# Fitting a minibinder to a BFN domain

The surface this binder covers is a patch of beta strands, bordered by loops and the end of a helix, on a BFN domain-containing protein from Flavobacteriales. An 80-residue minibinder meets it with helices 2 and 3, the loop between them, and part of helix 4.

Target sequence: MEWTQMYIKSLGNMSHNNYALLLKETDGARQLPIIIGELEAYTIQHGTLRLPTLVPLIHDVILDIMKANDMHIVQAQITNFREGIFYGQIICEKAGETFSFPIRVGDAMAIVIRSRIPLFVATSLIEKYGSLPKEPDTPEEKETYSNERTLPKNNLKRYLTGELEKLMNEAIEQEDYELAGEIQDELNRRKKI

Starting binder: MSKIEKLKEKVKEYLEEKGIDEEIVEIILEDIDEKYNTVEEMGIEDINLVMLIFFLMRMSKDLFLDKDIYYDLIEIAEEV

All structures and binding effects here are computed predictions, not measurements. Each round mutates the running best, initially the starting binder, and is compared with it. Mutated residues always belong to the binder, and the partners they touch belong to the target.

## The connecting loop and its flanking helices

Round 1 changes Glu45 to Leu and Met57 to Gln. Glu45, in the loop, shares a backbone hydrogen bond with target Leu132 and rests against Lys134, while Met57 in helix 3 grazes Glu83. The pair is predicted to weaken binding. No reliable pose emerges, and the old contacts do not explain the loss, since a backbone bond needs no particular side chain.

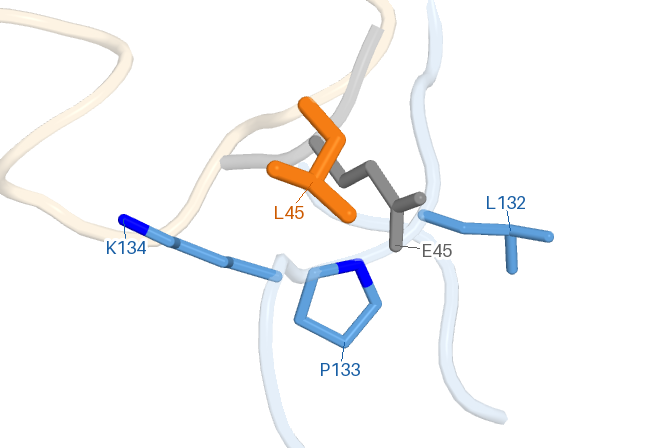
Glu45 to Leu beside target Leu132 and Lys134, with the old side chain gray, the new one orange and target residues blue. In every panel, a dashed line is a polar contact in that particular model; the text goes by what most predictions agree on, which may be fewer bonds.

Round 2 combines Glu45 to Phe, at that same loop site, with Phe55 to Arg, replacing a helix 3 ring that lies on target Pro33 and Ile35. Predicted binding is weaker, and the binder's placement is uncertain. Putting a charge on that nonpolar patch is a plausible cost.

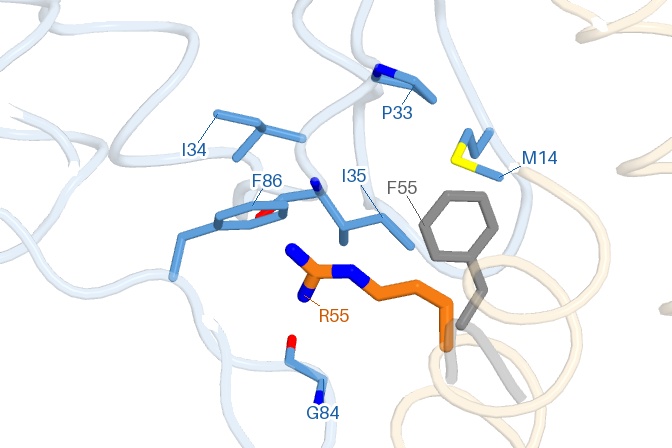
Phe55 to Arg, overlaid on the earlier pose, near target Pro33, Ile35 and Phe86.

In round 3, the mutations are Asp31 to Ser and Asn48 to Tyr. Asp31 in helix 2 brushes target Ser15 and His16, while the loop's Asn48 hydrogen bonds to Lys128's backbone and, through its own backbone, to Ser131. Together they are predicted to diminish binding. The new contacts are unclear, but tyrosine may be unable to reproduce asparagine's short polar link.

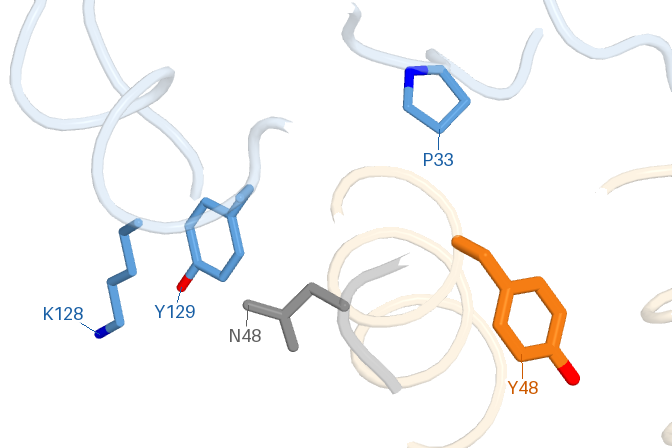
Asn48 to Tyr, overlaid on the earlier pose, beside target Lys128 and Tyr129.

Round 4 tries Met42 to Ser and Gly43 to Ile. Met42 ends helix 2, nestled among target Leu11, Gly12, Ala20 and Leu22, and Gly43's backbone bonds to Gln31 and Lys134. Predicted binding is weaker, with no dependable pose. Serine probably leaves nonpolar surface uncovered, while isoleucine may strain the turn.

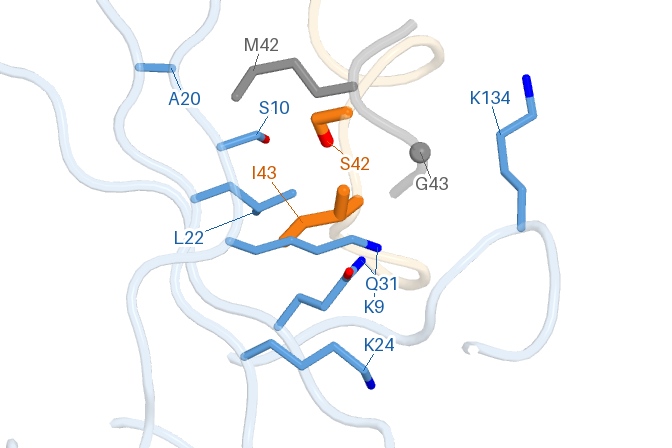
Met42 to Ser and Gly43 to Ile, overlaid on the earlier pose, near target Leu22, Gln31 and Lys134.

Round 5 revisits that turn with Gly43 to Met and adds Met51 to Leu, where helix 3 presses on target Phe86 and Tyr129. The combination is predicted to weaken binding and cannot be placed reliably. The turn may need glycine's flexibility, though neither of its replacements is tested alone.

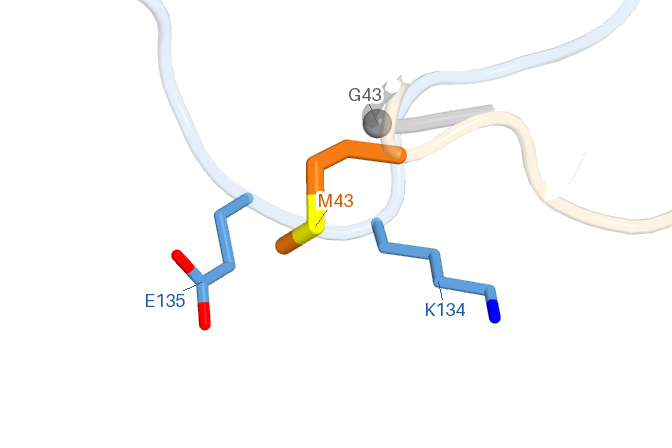
Gly43 to Met beside target Lys134 and Glu135.

Met42 to Phe and Asn48 to His make up round 6, altering the contact around target Leu22 and the bond to Lys128. These mutations are predicted to diminish binding. Their geometry is unresolved, but rigid rings may fit poorly where slimmer side chains sat.

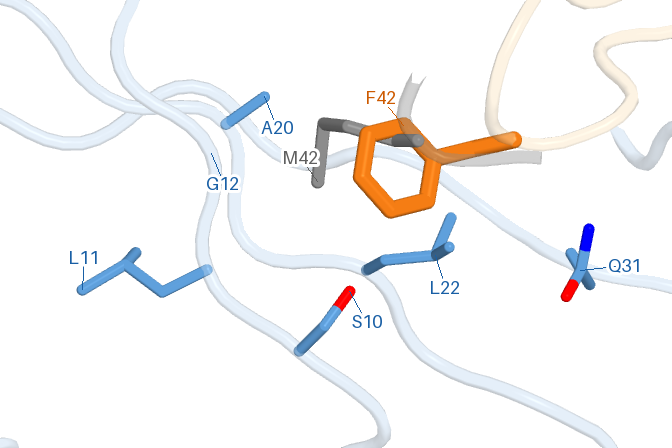
Met42 to Phe, overlaid on the earlier pose, among target Leu11, Ala20 and Leu22.

## Helix 2 and the target's strands

Round 7 reverses two charges, Glu34 to Arg and Glu40 to Lys. Glu34 hydrogen bonds to target Ser15, and the binder's Glu40 leans on Lys134. Predicted binding is about the same, so the starting binder remains the running best. Arg34 finds no lasting partner and Lys40 only skims Lys134. New hydrogen bonds from binder Asp46 to target Ser131 and from binder Arg58 to target Gly84 may compensate.

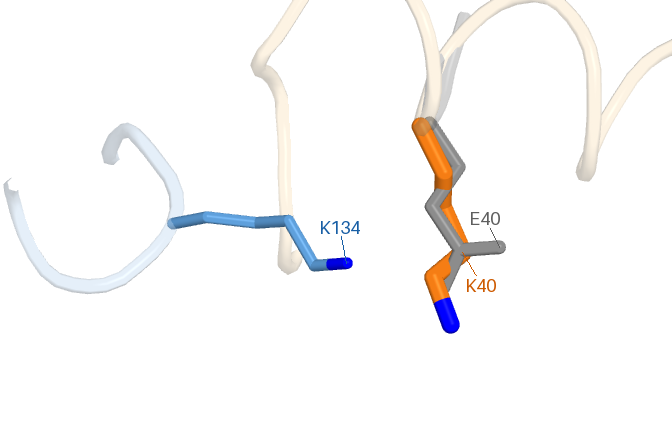
Binder Glu40 to Lys beside target Lys134.

Round 8 pairs Met42 to Arg, on the patch around target Leu22, with Arg58 to Gln. Arg58, in helix 3, lies against Ile35 and bonds to its backbone. The result is weaker predicted binding, without a trustworthy pose. Small, aromatic and charged replacements for Met42 have all accompanied losses, suggesting a preference for a flexible nonpolar chain, though each came with another mutation.

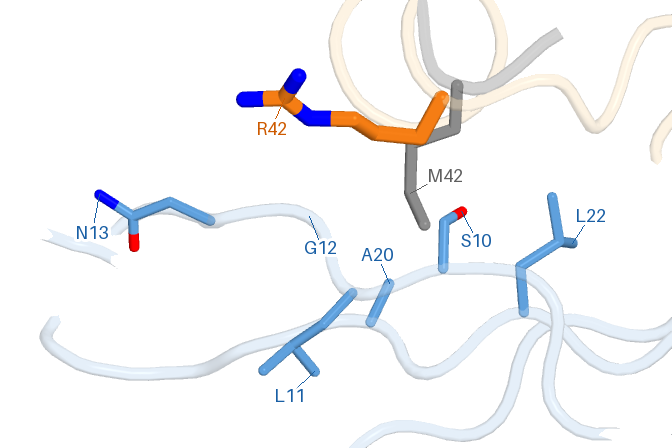
Met42 to Arg, overlaid on the earlier pose, among target Leu11, Ala20 and Leu22.

## The edges of the interface

Round 9 brings Glu45 to Leu, beside target Leu132 and Lys134, together with Tyr71 to His in helix 4, where tyrosine hydrogen bonds to Glu83. This is predicted to strengthen binding, and the variant becomes the running best. Leu45 keeps the old contacts, His71 scarcely reaches Glu83, and binder Met59 gains contact with target Ile35. These shifts do not clearly explain the gain. Leu45 also appeared in round 1, so its companion mutation matters.

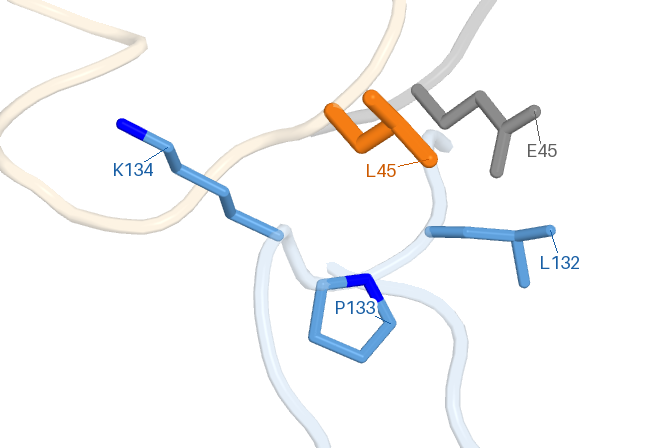
Glu45 to Leu alongside target Leu132, Pro133 and Lys134.

In round 10, Ile47 to Met alters a loop residue lightly touching target Pro33 and Ser131, while Met59 to Arg replaces a helix 3 residue resting on Met14, Asn18 and Ile35. Predicted binding is weaker. Met47 stays as loosely engaged as isoleucine, but Arg59 abandons methionine's partners and merely brushes His16. That lost nonpolar packing is the likelier cause.

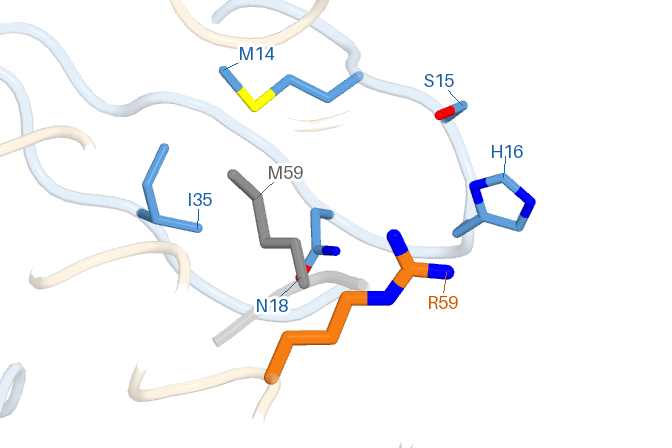
Met59 to Arg near target Met14, His16, Asn18 and Ile35.

Round 11 changes Lys35 to Ile and Thr38 to Val in helix 2. Both old residues contact target Met14, and Thr38 also reaches Lys157. The pair is predicted to boost binding and is carried forward. Val38 stays on Met14 while the binder's Ile35 hardly meets it. Nearby, binder Asp31 gains a hydrogen bond to target His16, and binder Glu34 one to Ser15's backbone. Trading threonine's hydroxyl for a methyl may suit the greasy methionine, although neither mutation is isolated.

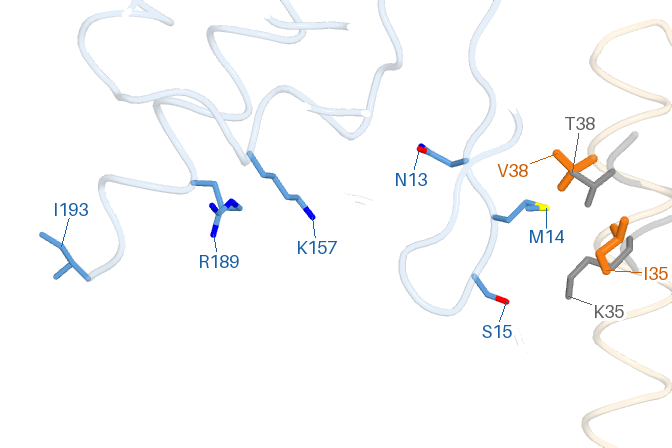
Lys35 to Ile and Thr38 to Val near target Met14, Ser15 and Lys157.

## Around target Pro33 and Ile35

Round 12 changes Val39 to Phe and returns His71 to Tyr. Val39 in helix 2 grazes target Ala20 and Pro33, and His71 now has no consistent partner. Predicted binding is stronger, making this the running best. Phe39 spreads over target Ala20, Pro33 and Ile35, and Tyr71 regains its bond to Glu83. Fuller nonpolar packing, the restored bond or both could be responsible.

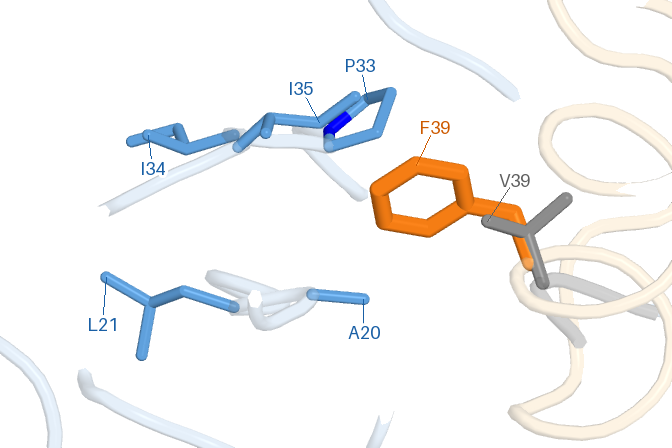
Val39 to Phe beside target Ala20, Pro33 and Ile35.

Round 13 tests Met51 to Val and Arg58 to Phe. Met51 now touches target Pro33, Phe81, Phe86 and Tyr129, while Arg58 bonds to Ile35's backbone and rests on Gly84. The mutations are predicted to diminish binding. Val51 falls short of both phenylalanines. Phe58 lies along target Asn18 and Ile35 through Gly37 without the hydrogen bond, and binder Phe39 loses part of its packing. The added ring apparently cannot repay these losses.

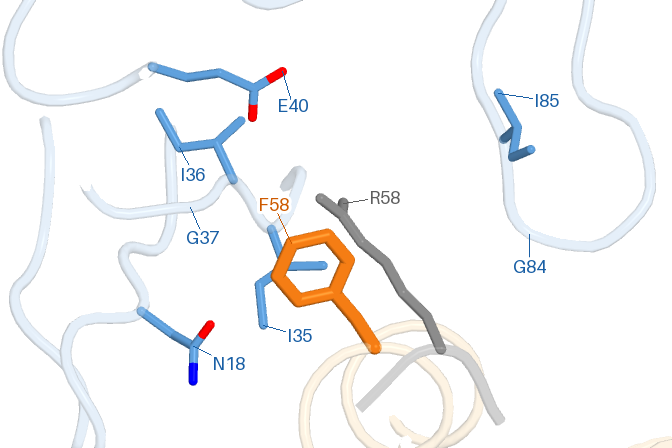
Arg58 to Phe near target Asn18, Ile35, Ile36 and Gly37.

Round 14 introduces Phe55 to Glu and Arg58 to Glu. Phe55 covers target Pro33 through Ile35, plus Phe81, Gly84 and Phe86, next to Arg58's bond to the strand. Predicted binding is far weaker. Glu55 retains contact with target Ile34 and Ile35, even bonding to the latter's backbone, but loses the aromatic neighbors. Glu58 holds nothing steadily. Burying a carboxylate while removing arginine's hydrogen bond donor is probably costly.

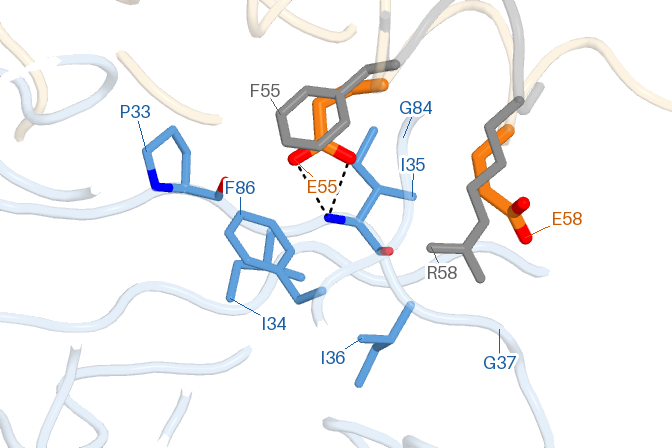
Phe55 to Glu and Arg58 to Glu near target Pro33, Ile35, Gly84 and Phe86.

## Polar contacts of the loop and helices

Round 15 makes Asp46 to Glu, where the loop's backbone bonds to target Ser131, and Arg58 to Tyr, at the link to target Ile35. This variant is predicted to weaken binding. Glu46 loses its bond. Tyr58 lies on target Asn18, Ile35 and Ile36 and bonds to Gly37's backbone, while binder Phe39 again loses packing. Aromatic contacts at position 58 may be a poor trade for arginine's, though the loop change could also contribute.

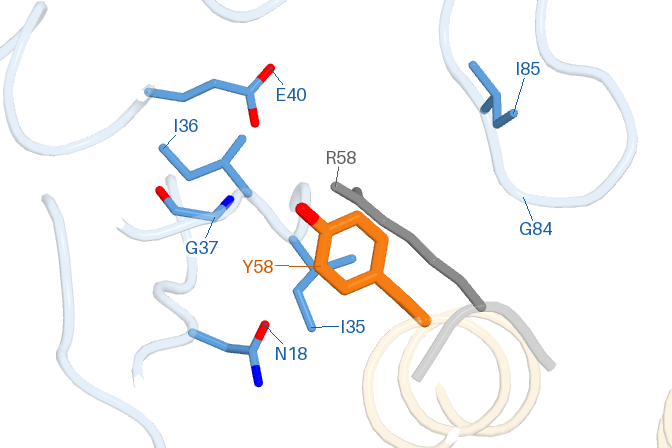
Arg58 to Tyr near target Asn18, Ile35 and Gly37.

Round 16 couples Glu34 to Arg with Asn48 to Phe. Glu34 touches target Met14 and bonds to Ser15, while Asn48 bonds to Lys128's backbone and rests on Tyr129. The pair is predicted to diminish binding greatly. Arg34 only skims Met14, and Phe48 lies along Tyr129 through Ser131 without asparagine's bond. Since Arg34 was tolerated in round 7, Phe48 is the stronger suspect, although the surrounding sequence differs.

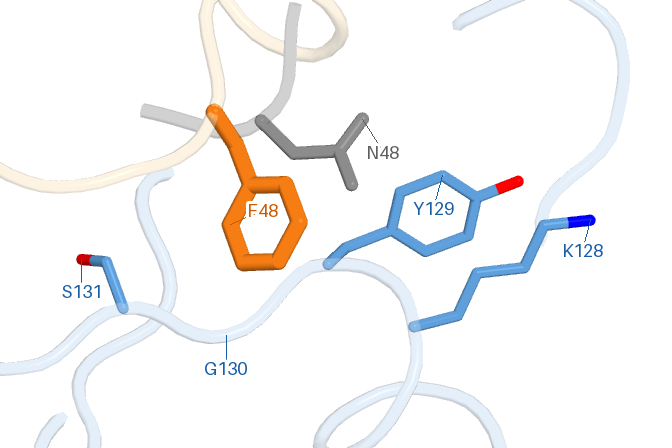
Asn48 to Phe beside target Lys128, Tyr129 and Ser131.

## What this surface wants

The best design overall comes from round 12 and carries Lys35 to Ile, Thr38 to Val, Val39 to Phe and Glu45 to Leu. Its predicted binding is far stronger than the starting binder's, and its interface is modelled with confidence.

Final binder: MSKIEKLKEKVKEYLEEKGIDEEIVEIILEDIDEIYNVFEEMGILDINLVMLIFFLMRMSKDLFLDKDIYYDLIEIAEEV

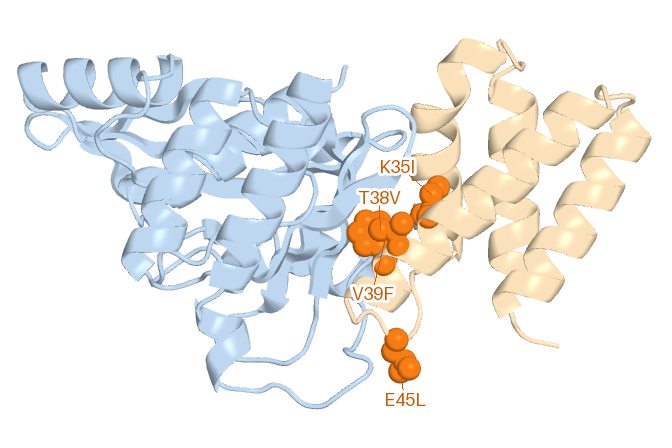
The final complex, with the target pale blue, the binder pale orange and side chains that differ from the start as orange spheres.

The predictions favor a nonpolar center over the target's strands: phenylalanine at binder positions 39 and 55, and flexible methionine at 42, 51 and 59. At the edges, they favor the binder's Ile35 and Val38 near target Met14, and accommodate Leu45 beside target Lys134.

Around that center, they favor specific polar links. The binder's loop holds on through the backbone of Gly43, Leu45 and Asp46 and the small amide of Asn48. Binder Arg58 reaches the backbone of target Ile35, binder Glu34 bonds to target Ser15, and binder Lys67 and Tyr71 meet target Glu83 with a salt bridge and a hydrogen bond.

Because mutations came in pairs, each preference is an inference. With that caveat, the predictions argue against charges at binder positions 42, 55 and 59, shorter side chains at 42 and 51, bulk at 43, and rings at 42, 48 and 58.